Designing a minibinder against phosphoglycerate mutase

A phenylalanine on a surface helix marks this site on 2,3-bisphosphoglycerate-dependent phosphoglycerate mutase, beside a pocket rich in arginines. Every effect on binding described here, like every structure, comes from computation rather than experiment.

Target sequence: MNYLILVRHGQSRWNLENRFAGWVDVPLSEKGIQEAMDCAEELADMQLDVAFTSKLSRAQETLFLILAKQKKTGIFLHESKKRDEWSYHPERFDDSEIPIYSDEHLNERYYGKLQGQNKQEAKTVYGEEQVFIWRRSYDVQPPGGESLKDTYERTIPYFEEKIMPELEAGKNVVIAAHGNSLRSVVKYIENISDEDIPKLELATGKPLYYQFVKGKFIKEE

Starting binder: MSRKERIKEVAKEVAELIRKSGSPEAVEEIFRLMENLEDASKLMVLLRVKEKYKDVSQEVINEAIKELMKYLREKEEKEDGNDD

The two are predicted to dock like this:
């Protein structure tokens, strides 16, 4: 038995300002930093073996803070051939290290033209009804952006191809990512319907624990 | 039946209901007709009626939209942080 742990990044500056962030790199707020440190304390006694995150800085910040309390050292792996070659050392990925992978398939929902807009201002510009439809429908895209369905369709293949094999190898896996990309993972492992997934609430900085037993996920309360 | 086709079908039924009754009591009947739809689909139905069935009472459809949005606003106050 091993664990999958899901963490939505701590509060960002734009969560605090009530603005759509999506693929904009917005840093954690002071509260978000504290949320990540509290999460690190909660996870300190659980051995984490491998970490996955998005390409967005707020998720990476959260993950780095979480890993700061681990006995193993997180080692961030880059996609550049030169950085991979020049970061080599003889004991790479031994029992003292936690490899950290980042991938844009774990990025937050791309909000298109809504990005940067205050949520109340968007209601004034586009109408409250239209904003509700964009935020709470599974399959409706904001202008130039993704629906929740689009996010699911790019996130889940990555989860199956890159993350599941680590779980199958008996590793404790942590994913630090975003509300909608993690909603996609939860939808997949809990078999949540298209109609119910927009209602799922994920608190910033609060770890969700899943036991992985013989290829199945068991949600821990 | 696809969600898009279901919305079109229900919008046609709502428009017919409004044609028969142009009074405030039609609003309750509209919501009863939509009671098995998810919240976003209810809103899509009403917006479609407003946009595609301009012959029906716009006062009734606007009141239905207003009542739905009031309900959704009260429900959503807990969920504003759920984006991102």
């Amino acid at each position: 038995m091993n664990y999958l742990i899901l963490v939505r990044h701590g509060q960002s500056r734009w969560n605090l300002e009530n603005r759509f962030a999506g693929w904009v790199d917005v840093p954690l707020s002071e509260k978000g930093i504290q949320e990540a440190m509290d999460c690190a304390e909660e996870l300190a006694d659980m051995q984490l073996d491998v970490a996955f995150t998005s390409k967005l800085s707020r998720a990476q910040e959260t993950l780095f803070l979480i890993l700061a309390k681990q006995k193993k050292t997180g080692i961030f792996l880059h996609e550049s051939k030169k950085r991979d070659e020049w970061s080599y050392h003889p004991e790479r990925f031994d029992d003292s290290e936690i490899p950290i992978y980042s991938d844009e398939h774990l990025n937050e929902r791309y909000y298109g033209k809504l990005q940067g807009q205050n949520k109340q201002e968007a209601k004034t510009v586009y109408g409250e009804e239209q904003v509700f439809i964009w935020r709470r429908s599974y399959d409706v895209q904001p202008p130039g952006g993704e629906s929740l369905k689009d996010t699911y369709e790019r996130t889940i293949p990555y989860f199956e191809e890159k993350i599941m094999p680590e779980l199958e190898a008996g590793k404790n896996v942590v994913i630090a990512a975003h509300g909608n990309s993690l909603r996609s993972v939860v939808k997949y492992i809990e078999n949540i319907s298209d109609e119910d997934i927009p209602k799922l609430e994920l608190a910033t900085g609060k770890p969700l624990y899943y036991q992985f037993v013989k290829g199945k996920f068991i949600k821990e309360e | 039946m696809s969600r898009k086709e279901r919305i079109k079908e229900v919008a046609k039924e709502v428009a017919e209901l409004i044609r028969k009754s142009g009074s405030p009591e039609a609003v309750e009947e509209i919501f009863r007709l939509m009671e098995n739809l998810e919240d976003a689909s209810k809103l899509m139905v009403l917006l479609r009626v407003k946009e595609k069935y301009k012959d029906v009472s716009q006062e009734v459809i606007n009141e239905a939209i207003k009542e739905l949005m009031k309900y959704l606003r009260e429900k959503e106050e807990k969920e504003d942080g759920n984006d991102d």

The binder's third and fourth helices lie against that phenylalanine, target Phe132, and its neighbours, while its acidic tail reaches into the pocket. Each candidate changes binder residues in the running best, initially the starting design.

Q: What do Met44Arg and Asn82Asp do together?

A: They are predicted to strengthen binding, and both are kept. On the third helix, Arg44 retains methionine's packing against target Ile133, reaches Val140 and forms a salt bridge with Asp139. In the tail, Asp82 keeps a backbone hydrogen bond to target Arg183 but loses asparagine's other contacts. Either change could supply the gain.

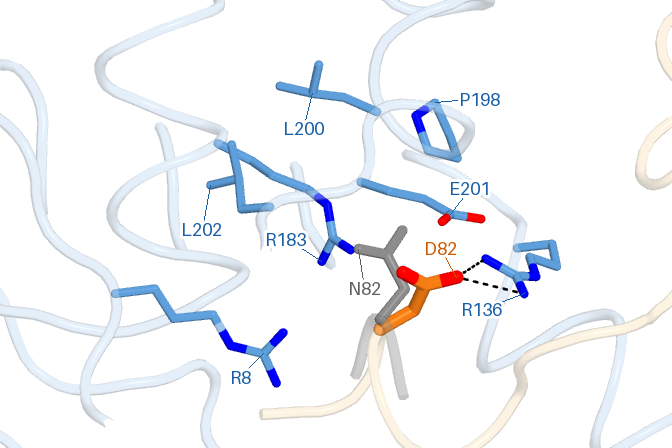
Asn82Asp near target Arg183, Leu200 and Glu201, with the old side chain gray, the new one orange and target residues blue. Dashes in these pictures mark polar contacts in a single prediction; the text follows the consensus of the predictions, so the two can differ.

Q: How does Leu43Phe fare on the third helix?

A: It is predicted to bind far worse and is dropped. Leucine nestles against target Glu129, Phe132 and Ile133, whereas the candidate cannot be placed reliably. The ring may fit this patch poorly.

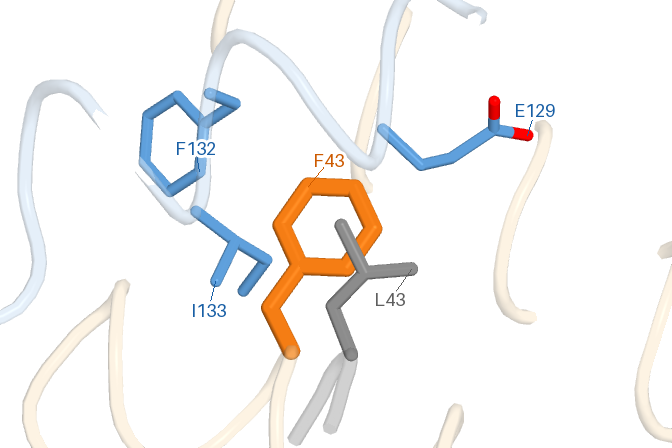
Leu43Phe beside target Glu129, Phe132 and Ile133.

Q: What about Leu43Ile with Met69Gln?

A: The predicted effect is strongly negative, so neither stays. Met69, on the fourth helix, had rested against target Glu128 and Glu129, and the new binding arrangement is uncertain. Altered branching at 43 or added polarity at 69 could be responsible.

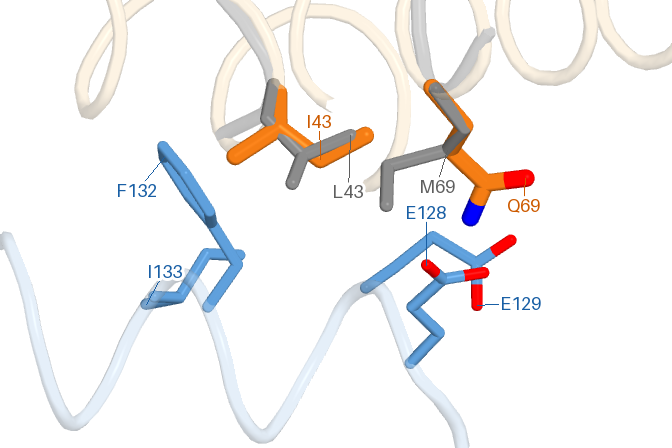
Leu43Ile and Met69Gln, laid onto the earlier pose, near target Glu128, Glu129, Phe132 and Ile133.

Q: What follows from Lys4Gln and Gly81Lys?

A: The pair is predicted to be neutral and is not adopted. Position 4, on the first helix, loses a glancing contact with target Asp139. In the tail, Lys81 leans on target Glu201, where glycine had no lasting partner.

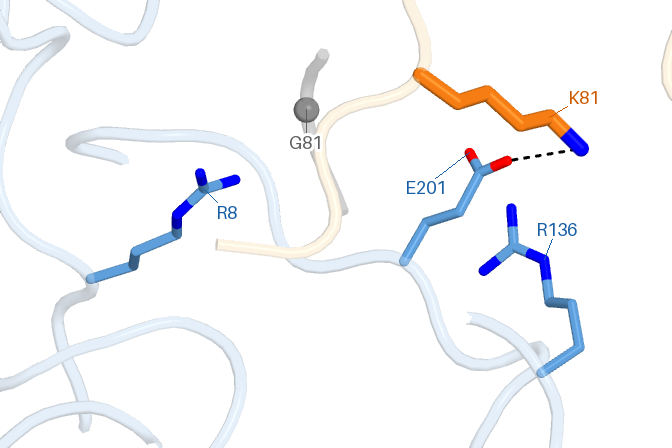
Gly81Lys near target Arg8, Arg136 and Glu201.

Q: How do Glu38Tyr and Ile65Thr compare with the running best?

A: They are far inferior by the score and are discarded. Loop residue Glu38 had touched target Glu195, and fourth-helix Ile65 had touched target Glu129. With no dependable model of the new complex, the cause stays open.

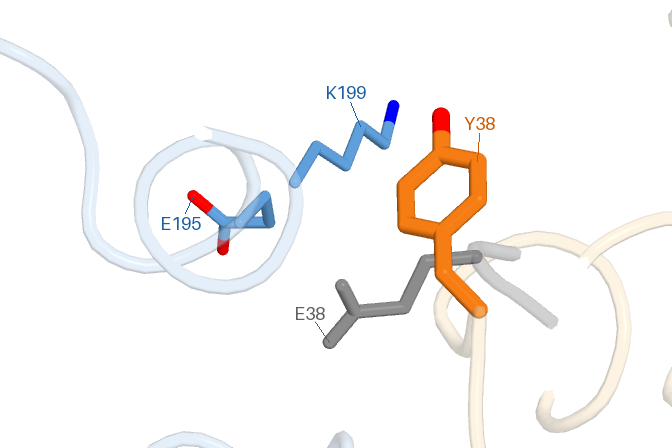
Glu38Tyr, laid onto the earlier pose, near target Glu195 and Lys199.

Q: What happens with Leu43Arg and Glu76Gln?

A: They are predicted to weaken binding greatly, and neither is kept. No trustworthy arrangement emerges. Plausible costs are a charge against the target's nonpolar Phe132 and Ile133, and loss of the salt bridges from fourth-helix Glu76 to target Arg135 and Arg136.

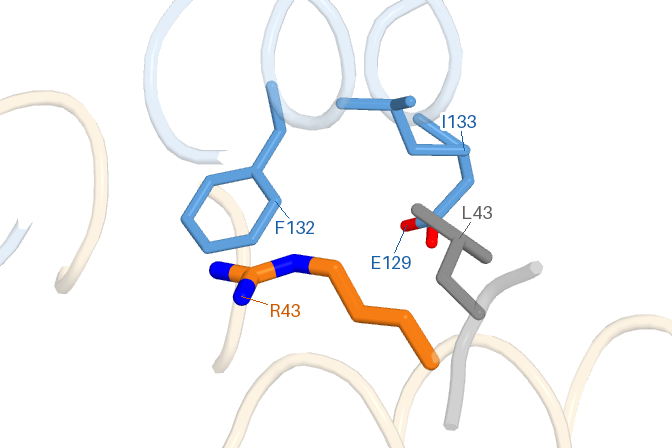
Leu43Arg beside target Glu129, Phe132 and Ile133.

Q: What do Glu79Arg and Gly81Thr do in the tail?

A: This candidate is predicted to bind better and becomes the running best. Neither old residue held a steady contact. Thr81 now hydrogen-bonds to target Glu201 through both backbone and side chain, and packs against Leu202 and Ala203. Arg79 lies against target Glu201 and Arg136. These gains may outweigh its closeness to the like charges of target Arg136 and Arg183.

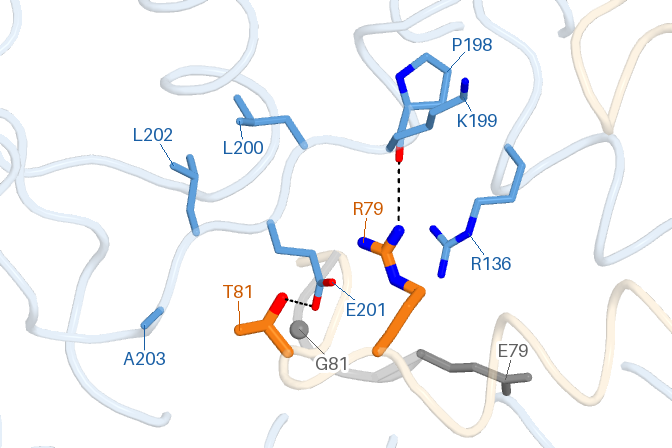
Glu79Arg and Gly81Thr, with the old binder laid onto the new pose, near target Arg136, Glu201, Leu202 and Ala203.

Q: How does Arg3Ala fare on the first helix?

A: It is predicted to be beneficial and is carried forward. Arginine had formed salt bridges with target Asp139 and Asp194, while alanine only grazes Asp139. The contacts do not explain the gain.

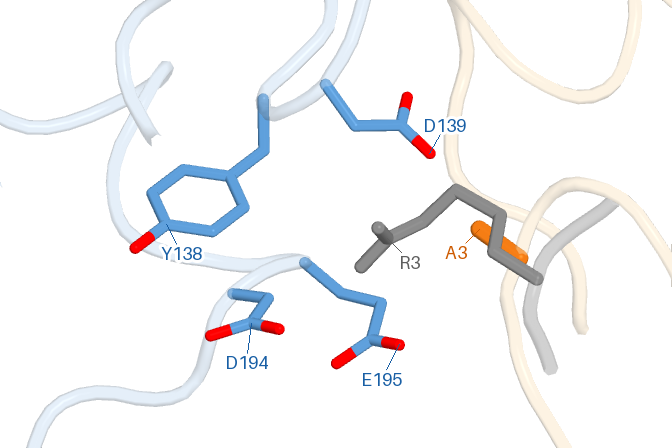
Arg3Ala near target Asp139 and Asp194.

Q: What is the effect of Glu38Ala?

A: The predicted effect is positive, and the change stays. Alanine still touches target Glu195, and binder Arg79 gains a hydrogen bond to the backbone of target Pro198. Removing a negative charge beside an acidic residue may help.

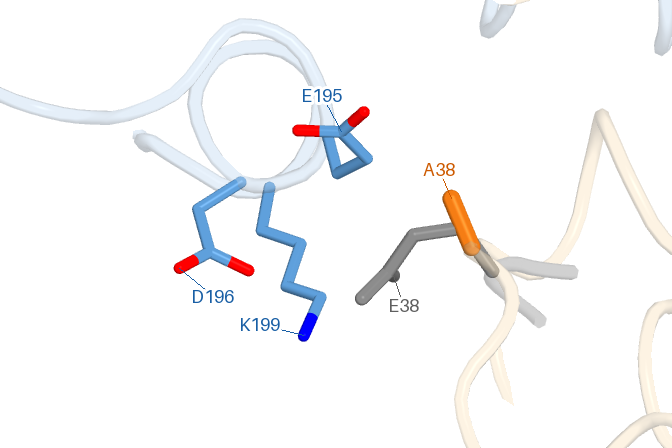
Glu38Ala near target Glu195, Asp196 and Lys199.

Q: What about Leu47Thr with Asp83Asn?

A: The pair is predicted to weaken binding and is set aside. Position 47, on the third helix, only brushes the target before and after. In the tail, Asn83 gains hydrogen bonds to the backbone of target Leu200 and Leu202 but gives up aspartate's salt bridges with target Lys119, Arg135 and Arg136. That lost charge is the likelier cause, though it is not tested alone.

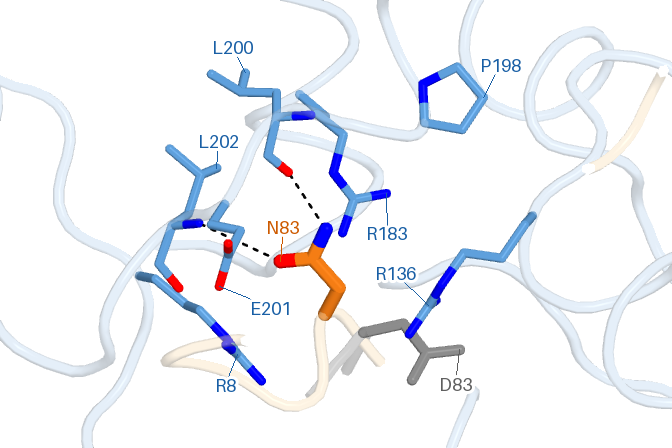
Asp83Asn near target Arg136, Arg183, Leu200 and Leu202.

Q: How does Arg44Gln compare?

A: It is inferior by the score, so arginine remains. Glutamine keeps the packing against target Ile133 and hydrogen-bonds to Ser137, but loses the Val140 contact and Asp139 salt bridge. Arginine's reach and charge appear useful here.

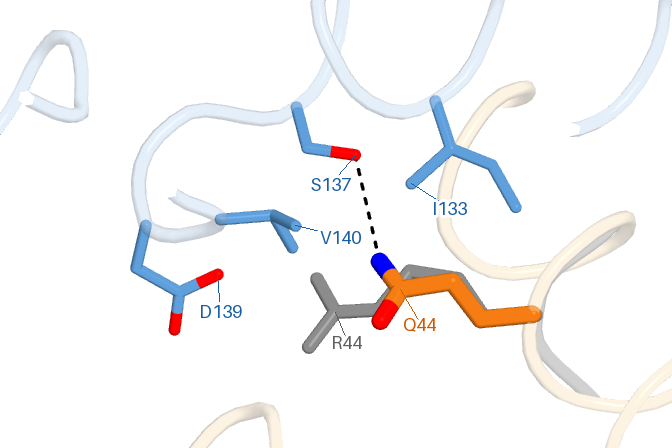
Arg44Gln beside target Ile133, Ser137, Asp139 and Val140.

Q: What does Leu72Ile do on the fourth helix?

A: Predicted binding is about the same, and leucine stays. Both side chains rest on target Phe132, suggesting that this position accepts either branching pattern.

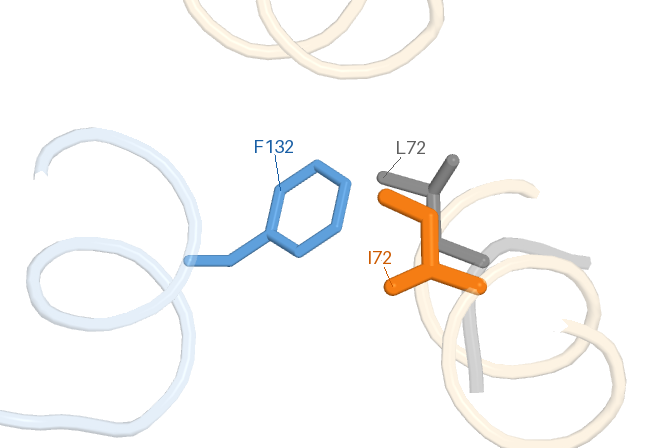
Leu72Ile beside target Phe132.

Q: What happens when Arg79Glu and Asp82Asn restore the starting residues?

A: The candidate is predicted to bind much worse and is rejected. Glu79 loses arginine's contacts and merely skims target Glu201. Asp82 had by now formed salt bridges with target Arg8 and Lys119 and a hydrogen bond to target Asn15, which Asn82 trades for hydrogen bonds to target Arg183. Binder Asp80 and Thr81 also lose their backbone bonds to target Glu201. Either reversal could unsettle the tail.

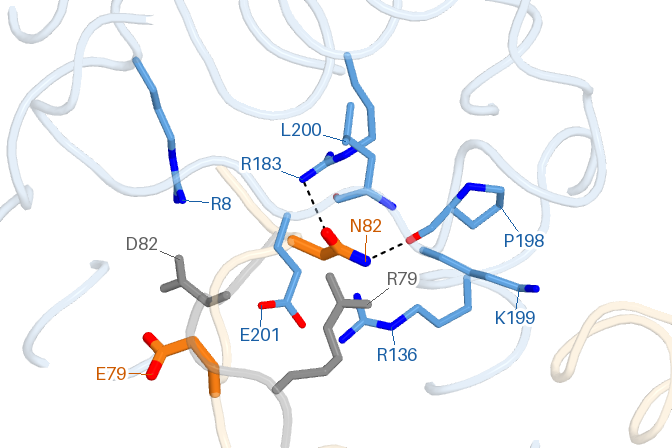
Asp82Asn and Arg79Glu near target Arg8, Arg136, Arg183 and Glu201.

Q: How does Ala38Ile fare?

A: It is predicted to be highly deleterious, so alanine remains. Both residues touch target Glu195, but binder Arg79 loses its bond to target Pro198. That hardly explains so large a drop, although a preference for small size would fit every variant at 38.

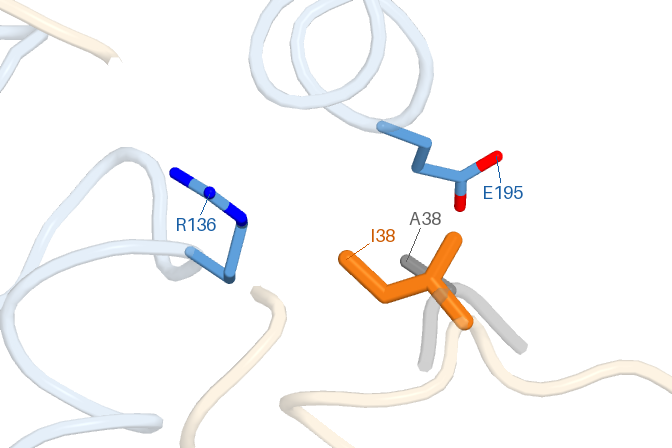
Ala38Ile near target Arg136 and Glu195.

Q: What follows from Arg44Ile and Asp82Trp?

A: They are predicted to weaken binding sharply and are dropped. Ile44 retains only the contact with target Ile133. Trp82 packs against target Arg136, Leu148, Arg183 and Pro198 but forfeits aspartate's salt bridges. The added packing seems not to repay the charge pairing lost at both positions.

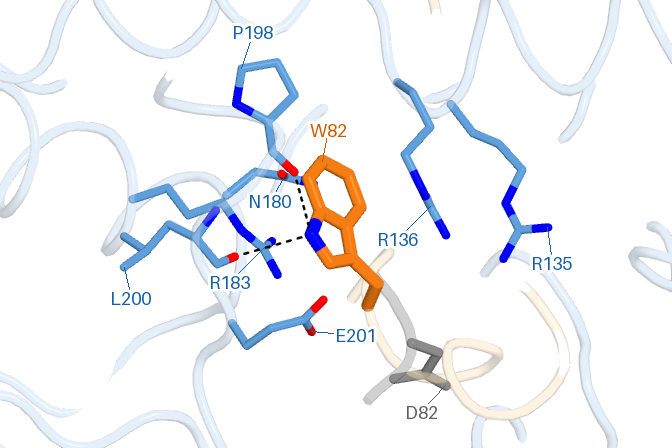
Asp82Trp near target Arg136, Arg183, Pro198 and Leu200.

The overall best carries Arg3Ala, Glu38Ala, Met44Arg, Glu79Arg, Gly81Thr and Asn82Asp. It is predicted to bind far better than the start, with a confidently modelled interface.

Final binder: MSAKERIKEVAKEVAELIRKSGSPEAVEEIFRLMENLADASKLRVLLRVKEKYKDVSQEVINEAIKELMKYLREKEEKRDTDDD

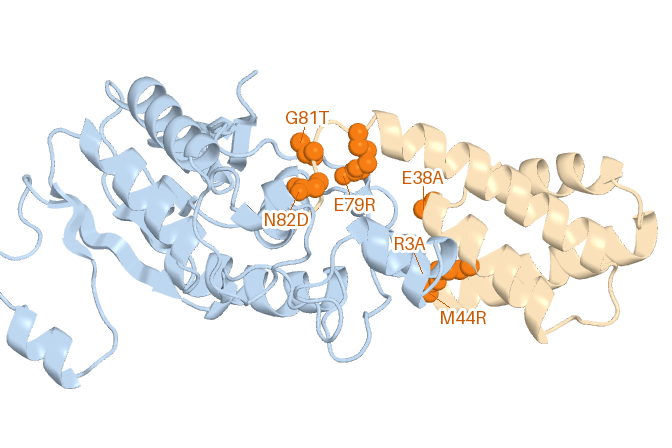
The final complex, with the target pale blue, the binder pale orange and side chains that differ from the start as orange spheres.

The predictions favor aliphatic packing around target Phe132, with leucine at binder position 43 and leucine or isoleucine at 72. Nearby, they favor Arg44 reaching target Asp139, while Glu76 pairs with target Arg136. Alanine is preferred at binder positions 3 and 38. In the tail, where the evidence comes from paired changes, they favor Arg79 and Thr81 beside target Glu201, and acidic Asp82 and Asp83 among the pocket's positive charges. They argue against bulk at 38, replacing Leu43, and removing the charges at 44, 82 or 83.